Researcher: The target is nascent polypeptide-associated complex protein from unclassified Candidatus Micrarchaeota: MFGKIDPKQMASMMKQMGIKTDEIDAARVVIEKSDGSKIVVENPQVQAIDMRGQKSFQVSGDSHDEAAGEGALSKGEKSDAEIIMEECNCTLQEAEAALEKTKGDLAEAILSLKGD

The starting nanobody is: QWQLVESGGGLVQAGGSLRLSCTASGFTRPIIVMGWYRQTAGNEREWVAAIASDGYTRYADSVKGRFTISRDNAKNTVYLQMNSLKPEDTAVYYCAAIQLGLSSSEPFEGYWGQGTPVTVSS

A model of the two together, with the target as the first chain:
């Protein structure tokens, strides 16, 4: 016999156990690995959990990898392009074209794509 | 496909001991509290004991000093060691598992096991 526990009953017990949660309104989460590569979660759901002073975070959502890189080799224009894609709901090709047209000016590229 | 599988119930004489176990599997978010409730005929379920993922424990007053809840992290299993059992401990014992919810309006989601009967004869 499966069943869900009543939400009020759970909230009361979690408070008694000294467990607090907080939803963090985050646009992205970046996990920088020790080799410099990154895991990026766009538009994540993030919950902070505090168990009587012991803190942790649960992160969920779609993720992608970014290669380890020196600043000059791999991060600049692609990272800017990803910002544009998210802000403008456009394709990578559209974002890259806007960056090229505006000579790498992120703010100008975003304005050109958002229109009106 | 989450599951809560309970075992360890049975018939025991007053003053005896039983050990209940509950194994959780298939949960997609962290389980932050596991615990035990019990229910007698004609009554609502009552809380017995709980253990948080960091090992913090709490007990209902009626079982303090007699029952011990513990975890085996390697097996994702919690145990309820029930010592000095009394006839009033006779009940169906339900495992409970509580994981984080997905929103601030419902911050927790909890689930019951199927229950395991315990009978303590006088």
């Amino acid at each position: 016999m499966f069943g869900k526990i009543d939400p009020k009953q759970m909230a009361s017990m979690m408070k008694q156990m000294g467990i607090k949660t907080d939803e963090i309104d985050a646009a992205r989460v970046v996990i920088e690995k020790s080799d410099g590569s990154k895991i990026v979660v766009e538009n994540p759901q993030v919950q902070a959990i505090d168990m009587r002073g012991q803190k942790s975070f649960q992160v969920s959502g779609d993720s992608h990898d970014e290669a380890a890189g020196e600043g000059a080799l791999s991060k600049g224009e692609k990272s800017d392009a990803e910002i544009i894609m998210e802000e403008c709901n456009c394709t990578l090709q559209e974002a890259e074209a806007a960056l090229e047209k505006t000579k790498g000016d992120l703010a100008e590229a975003i304005l050109s794509l958002k229109g009106d | 496909q989450w599951q809560l599988v309970e075992s360890g119930g049975g018939l025991v004489q007053a003053g005896g001991s039983l050990r209940l176990s509950c194994t959780a599997s298939g949960f997609t978010r962290p389980i932050i509290v596991m615990g035990w409730y019990r229910q007698t005929a004609g009554n609502e379920r009552e809380w017995v004991a709980a253990i948080a993922s960091d090992g913090y424990t709490r007990y209902a007053d009626s079982v303090k000093g007699r029952f011990t809840i513990s975890r085996d992290n390697a097996k994702n299993t919690v145990y309820l060691q029930m010592n000095s059992l009394k006839p009033e401990d006779t009940a169906v014992y339900y495992c409970a598992a509580i994981q984080l919810g997905l929103s601030s309006s419902e911050p927790f989601e909890g689930y019951w096991g199927q229950g395991t009967p315990v009978t303590v004869s006088s």

Modeller: The structures and binding effects described here, however plausible, are computed predictions, not measurements.

Researcher: With each chain numbered sequentially, the first candidate is Arg58Thr. The binder's CDR2 arginine hydrogen-bonds to the target's Gln16 backbone and rests against its Met17. What is the expected effect on binding?

Modeller: Essentially none, so the starting design remains the running best. Threonine keeps the Met17 contact without the hydrogen bond, which suggests that bond is dispensable.

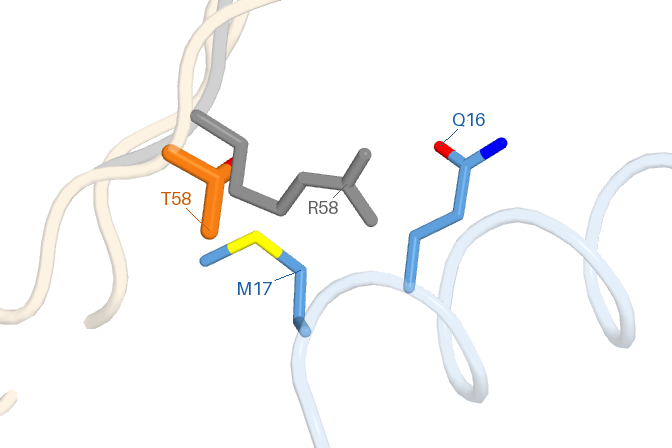
Arg58Thr beside target Gln16 and Met17, with the old side chain gray, the new one orange and target residues blue. In every panel, a dashed line is a polar contact in that particular model; some don't hold up in repeat predictions, and the text doesn't count them.

Researcher: In CDR1, Pro30 leans on target Gln58. What's the verdict on Pro30Gly?

Modeller: Neutral in the prediction, and not kept. Glycine only grazes Gln58, so the proline ring probably contributes little there.

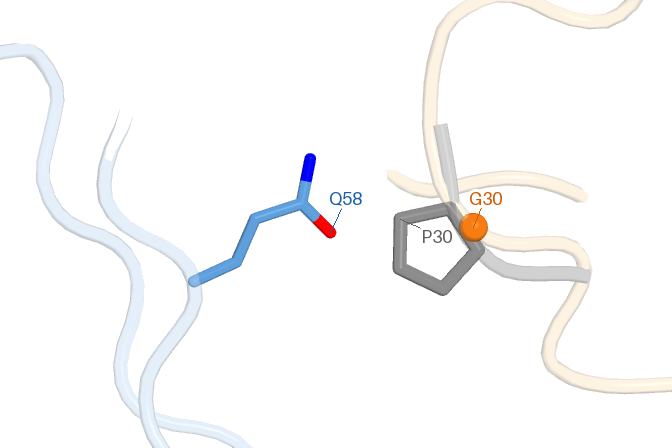
Pro30Gly beside target Gln58.

Researcher: The backbone of Ser104, in CDR3, hydrogen-bonds to target Glu23. Does Ser104Pro retain, exceed or fall short of the running best's binding?

Modeller: It is predicted to retain it, and serine stays. Proline, which has no backbone NH, trades the bond for packing against Glu23, apparently an even exchange.

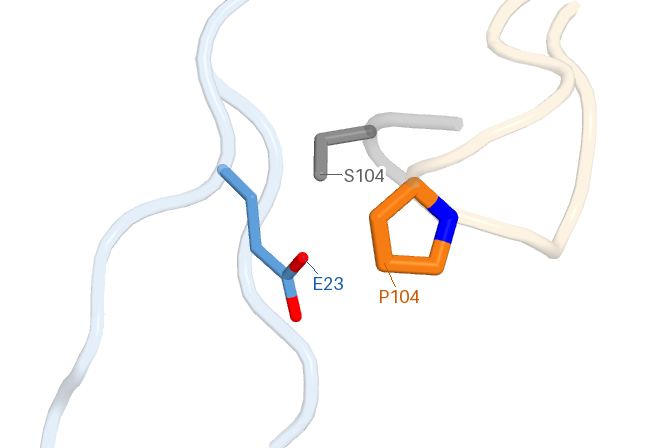
Ser104Pro beside target Glu23.

Researcher: Tyr111 in CDR3 lies against target Lys4. Is the effect of Tyr111Trp on affinity positive, negative or null?

Modeller: Null, as modelled, so tyrosine stays. Tryptophan spreads over target Met1, Gly3 and Lys4, but covering more of this terminal loop seems to earn nothing.

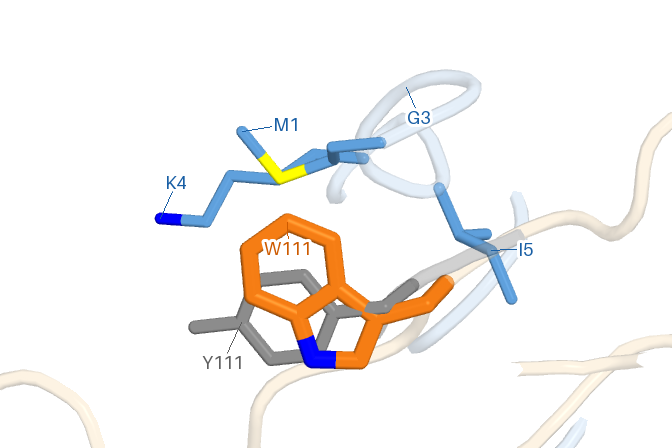
Tyr111Trp with target Met1, Gly3, Lys4 and Ile5.

Researcher: Next come Ile32Val, Ile51Pro, Leu102Gly and Phe108Trp together. Binder Ile32 contacts target Met14, and Phe108 contacts target Met10, Met14 and Thr21. Ile51 grazes target Met17, and Leu102 target Gln45 and Gln47. Does this set gain affinity?

Modeller: No, predicted affinity drops, and it is discarded. The binder shifts, with Val32 and Trp108 both reaching target Ile19, Gly102 losing contact, and Asp54 losing its salt bridge to target Arg52. A bulkier ring or an altered backbone could be responsible, but no swap is isolated.

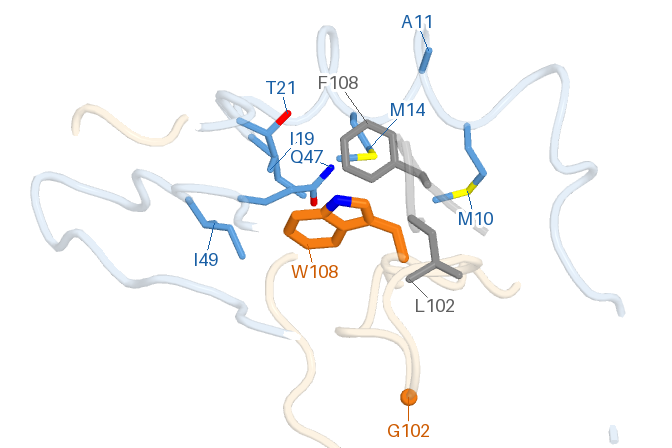
Phe108Trp and Leu102Gly with target Met10, Met14, Ile19, Thr21, Gln47 and Ile49.

Researcher: Another candidate combines Asp54Pro, Ile98Leu, Gly101Tyr and Tyr111Phe. Besides that salt bridge, Asp54 touches target Met51. Ile98 meets target Met10, Met13 and Met14, Gly101's backbone bonds to target Gln47, and Tyr111 meets target Lys4. Is the target held more firmly?

Modeller: No, less firmly in the prediction, so none is kept. The salt bridge and the Gln47 bond disappear, Leu98 misses Met14, and Phe111 only skims the target. The lost polar contacts may matter, though the blame cannot be divided.

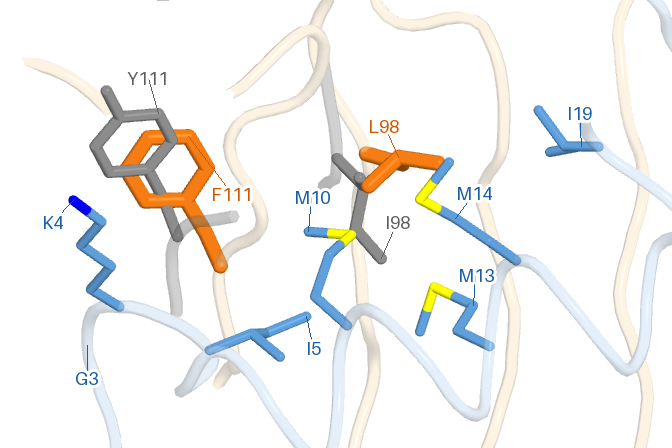
Ile98Leu and Tyr111Phe with target Gly3, Lys4, Ile5, Met10, Met13 and Met14.

Researcher: What should Tyr111Lys do to binding, given that it removes the ring lying against target Lys4?

Modeller: It is expected to have no real effect and is not adopted. Lysine merely brushes target Gly3 and Ile5, so the ring's contact looks unnecessary.

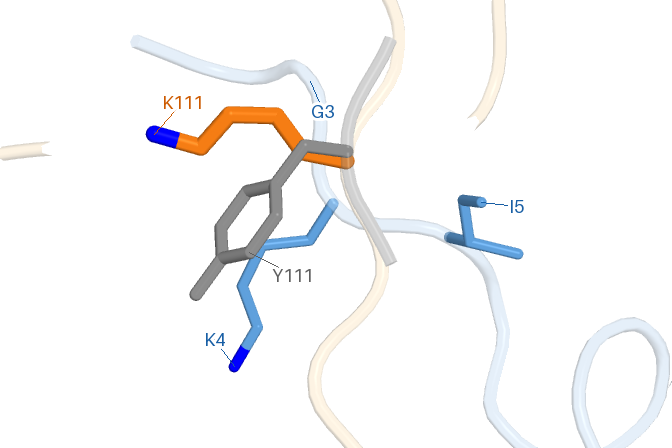
Tyr111Lys with target Gly3, Lys4 and Ile5.

Researcher: What's the verdict on Arg29Ala, Ile51Val, Tyr56Arg and Leu102Tyr together? Tyr56 in CDR2 sits against target Met17 and Arg52. Binder Arg29 has no steady partner, and Ile51 and Leu102 make only glancing contacts.

Modeller: Unfavourable, with weaker predicted binding, so the running best stands. Arg56 gives up the tyrosine's packing and puts a positive charge near target Arg52. Repulsion is plausible, although the other swaps may contribute.

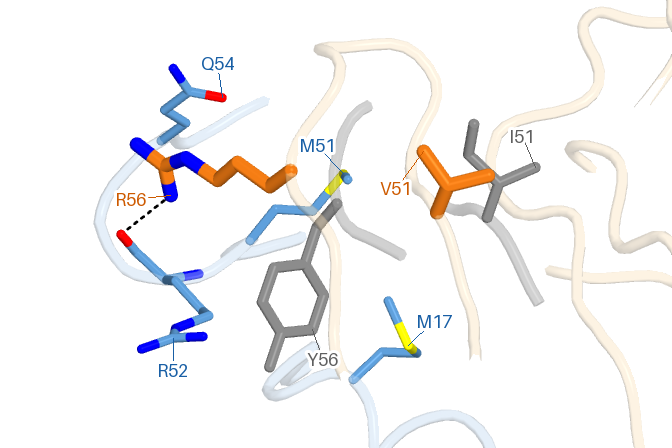
Tyr56Arg and Ile51Val with target Met17, Met51, Arg52 and Gln54.

Researcher: Ile98 in CDR3 nestles against Met10, Met13 and Met14 on the target's helix. Does Ile98Tyr match, exceed or fall short of the running best?

Modeller: It exceeds it in predicted binding and becomes the running best. Tyrosine keeps those methionines and reaches target Ile5, while binder Val33 gains target Met13. Flexible methionine side chains fit well around aromatic rings, so the larger residue probably fills this patch better.

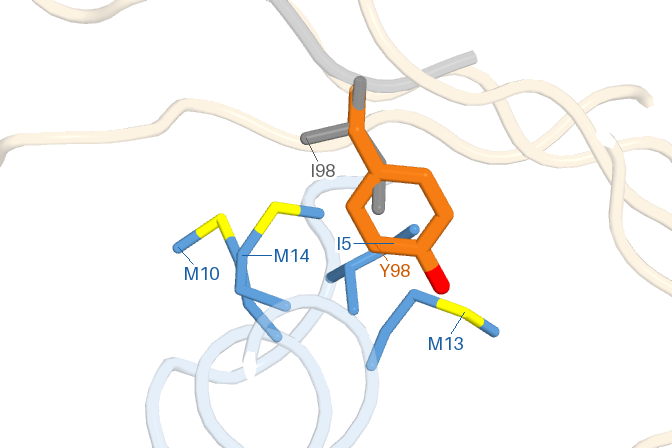
Ile98Tyr with target Ile5, Met10, Met13 and Met14.

Researcher: Binder Ala52 in CDR2 lightly touches target Met17, Ile19 and Arg52. Is Ala52Leu positive, negative or null for affinity?

Modeller: Negative, as computed, so alanine stays. Leucine presses on Ile19, but binder Pro30 loses target Gln58 and Ser104 loses its bond to target Glu23. The added bulk may disturb how the other loops sit.

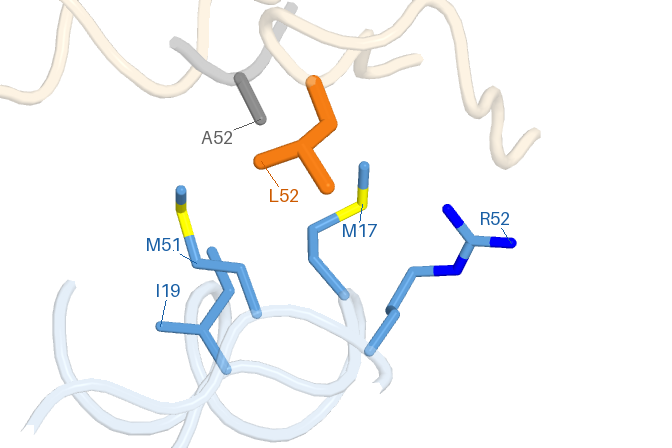
Ala52Leu with target Met17, Ile19, Met51 and Arg52.

Researcher: Take Ala52Arg at that same spot, with Ala97Leu, Pro107Gly and Tyr111Leu in CDR3. Ala97 grazes target Ile5, Pro107 grazes target Thr21 and Gln47, and Tyr111 meets target Lys4. Is this a gain in affinity?

Modeller: No, predicted affinity falls sharply, and the set is dropped. The new arginine bonds to the target's Met17 backbone but lies near the target's own Arg52. Binder Asp54 loses its salt bridge, and the Pro30 and Ser104 contacts go again. Crowding plus repulsion would fit, though the swaps are not separated.

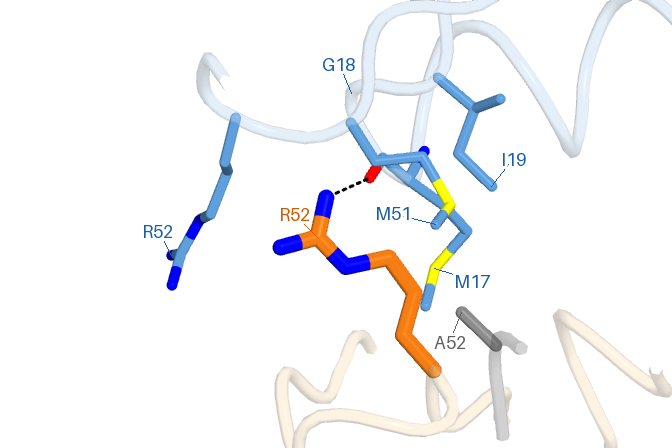
Ala52Arg with target Met17, Gly18, Ile19, Met51 and Arg52.

Researcher: Does Tyr111Ala, trimming the side chain beside target Lys4 to a methyl, leave the target bound more firmly?

Modeller: No, about as firmly in the model, so tyrosine remains. Alanine hardly reaches the terminal loop, and binder Pro30 loses target Gln58. The neighbouring backbone bonds, binder Gly110 to target Ile5 and binder Trp112 to target Gly3, probably hold that loop.

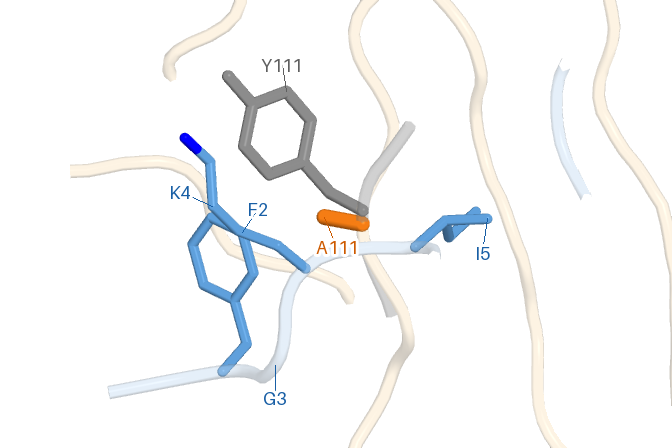
Tyr111Ala with target Phe2, Gly3, Lys4 and Ile5.

Researcher: What is the expected effect of Tyr56Gly, which removes the ring against target Met17 and Arg52?

Modeller: It is expected to diminish binding and is rejected. Glycine scarcely reaches either residue, while binder Arg58 loses its bond to target Gln16 and sits near target Arg52. The ring likely supplies packing and may help keep those positive charges apart.

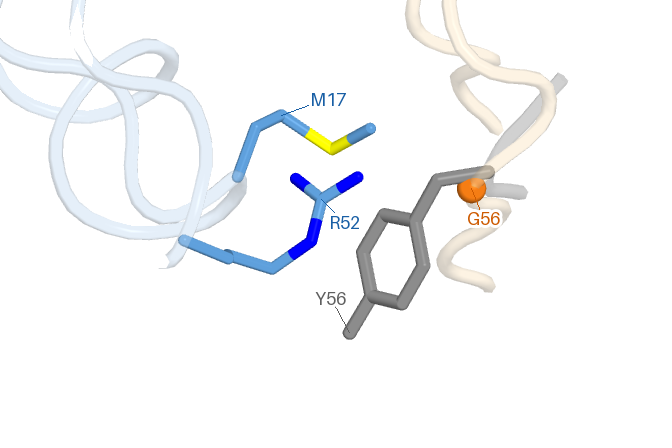
Tyr56Gly with target Met17 and Arg52.

Researcher: Ser103 in CDR3 just brushes target Glu23 and Gln47. What's the verdict on Ser103Ala?

Modeller: Neutral, with predicted binding unchanged, so serine stays. Alanine makes no lasting contact, and there was apparently little to lose.

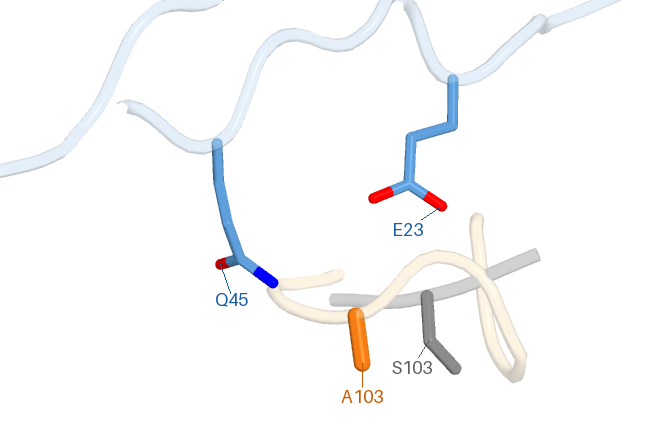
Ser103Ala with target Glu23 and Gln45.

Researcher: In the running best, Ile32 of CDR1 rests on target Ile19. Does Ile32Leu retain, exceed or fall short of that design's binding?

Modeller: It is predicted to exceed it, and is carried forward with Tyr98. Leucine reaches target Ile19, Ile49 and Met51, and binder Leu100 gains target Gln47. The size is the same, so branching farther from the backbone probably suits these hydrophobic strand residues.

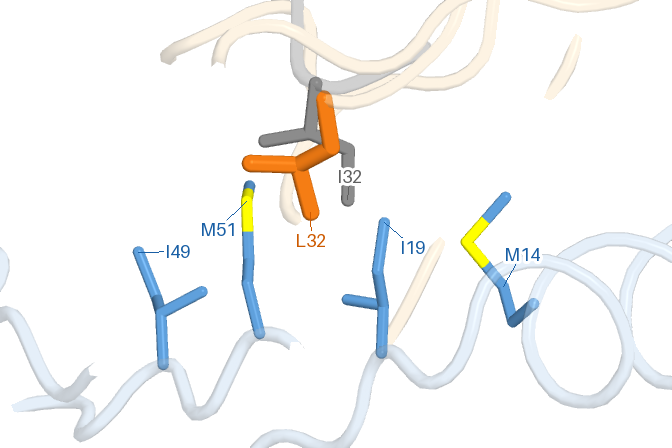
Ile32Leu with target Met14, Ile19, Ile49 and Met51.

Researcher: Binder Ser104 still has its backbone bond to target Glu23. Is Ser104Arg positive, negative or null?

Modeller: Null for computed affinity, so it is not adopted here. Arginine forms salt bridges with target Asp22 and Asp25 and bonds to the Glu23 backbone. The contacts don't explain the tie, though exposed salt bridges often barely repay the cost of shedding water.

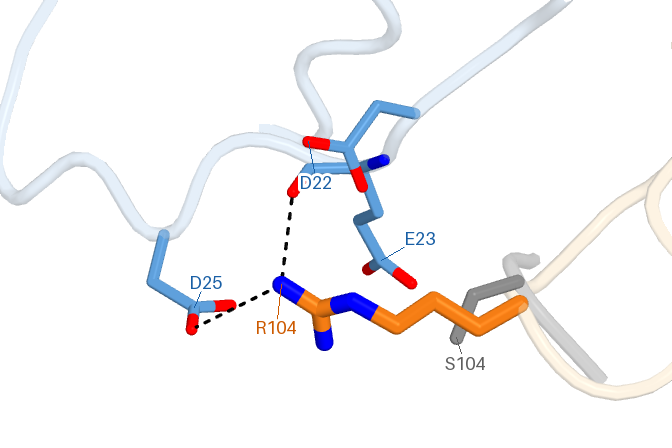
Ser104Arg with target Asp22, Glu23 and Asp25.

Researcher: Is Tyr56Asn, replacing the ring against target Met17 and Arg52 with an amide, a gain-of-affinity swap?

Modeller: No, it reduces predicted affinity, and tyrosine stays. Asparagine still touches both residues, so contact alone seems insufficient. A broad aromatic face probably suits methionine's sulfur and arginine's charge better.

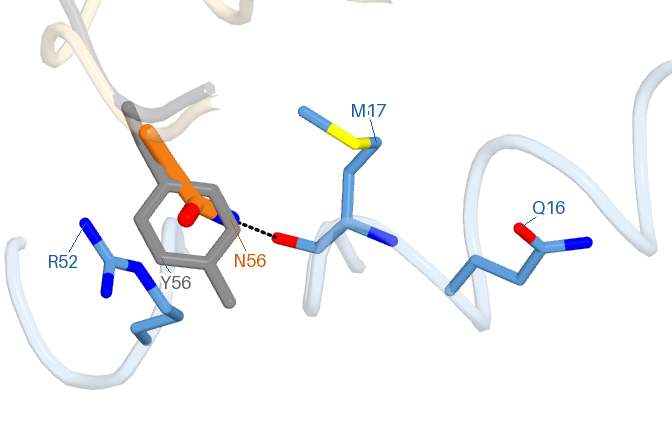
Tyr56Asn with target Gln16, Met17 and Arg52.

Researcher: Does Tyr111Met, exchanging the ring beside target Lys4 for a flexible chain, hold the target more firmly?

Modeller: No, just as firmly by prediction, and it is not kept. Methionine only skims target Gly3 and Ile5, again suggesting that this side chain matters little.

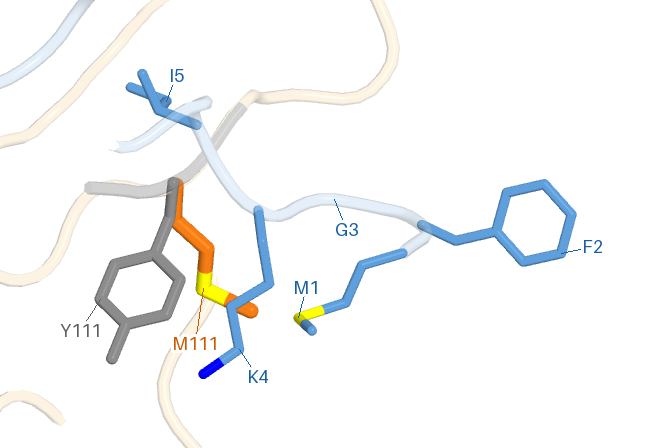
Tyr111Met with target Met1, Phe2, Gly3, Lys4 and Ile5.

Researcher: What is the expected effect of Ile51Met, Gln99Thr, Leu102Arg and Ser104Arg together? Ile51 in CDR2 grazes target Met17. In CDR3, Gln99 has no steady partner, while the Leu102 and Ser104 backbones bond to target Gln45 and Glu23 respectively.

Modeller: They are expected to enhance binding, and all are kept. Arg104 lies against Glu23 and forms a salt bridge with target Asp25, Arg102 keeps the backbone bond, and Met51 and Thr99 add no contacts. Extra positive charge may suit this acidic stretch, but Ser104Arg alone is neutral, so no single swap can be credited.

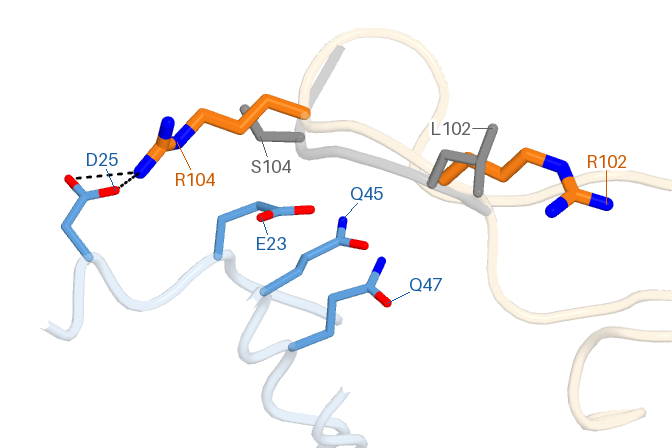
Ser104Arg and Leu102Arg with target Glu23, Asp25, Gln45 and Gln47.

Researcher: Which design is best overall?

Modeller: The one carrying Ile32Leu, Ile51Met, Ile98Tyr, Gln99Thr, Leu102Arg and Ser104Arg. It is predicted to bind far better than the start, with a confidently modelled interface: QWQLVESGGGLVQAGGSLRLSCTASGFTRPILVMGWYRQTAGNEREWVAAMASDGYTRYADSVKGRFTISRDNAKNTVYLQMNSLKPEDTAVYYCAAYTLGRSRSEPFEGYWGQGTPVTVSS

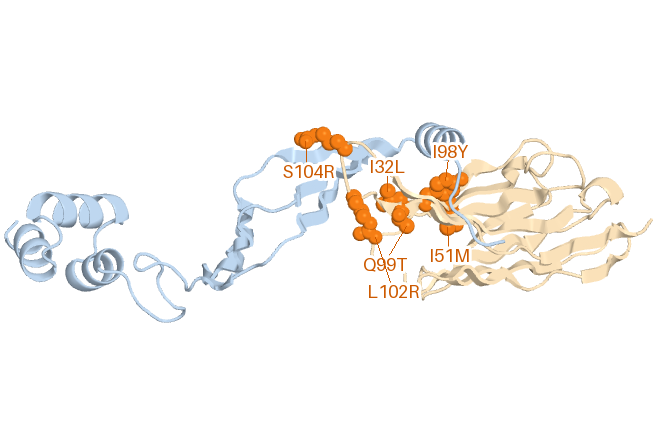
The final complex, with the target pale blue, the binder pale orange and side chains that differ from the start as orange spheres.

Researcher: What does this target want from a binder?

Modeller: The predictions favour well-fitted hydrophobic cover for its methionine-rich helix and nearby strands. On the binder, that means tyrosine at 98, leucine at 32 and tyrosine at 56, supported by Val33, Leu100 and Phe108. They also favour designs that keep Asp54 paired with target Arg52 and preserve the backbone bonds from binder Gly101, Gly110 and Trp112. Arginines at binder 102 and 104 are favoured only as part of a combined change.

Binder position 52 is best left small, and new positive charges near target Arg52 are best avoided, as is losing the ring at 56. Position 111 tolerates very different side chains without predicted gain, so added contacts alone are a poor guide to improvement.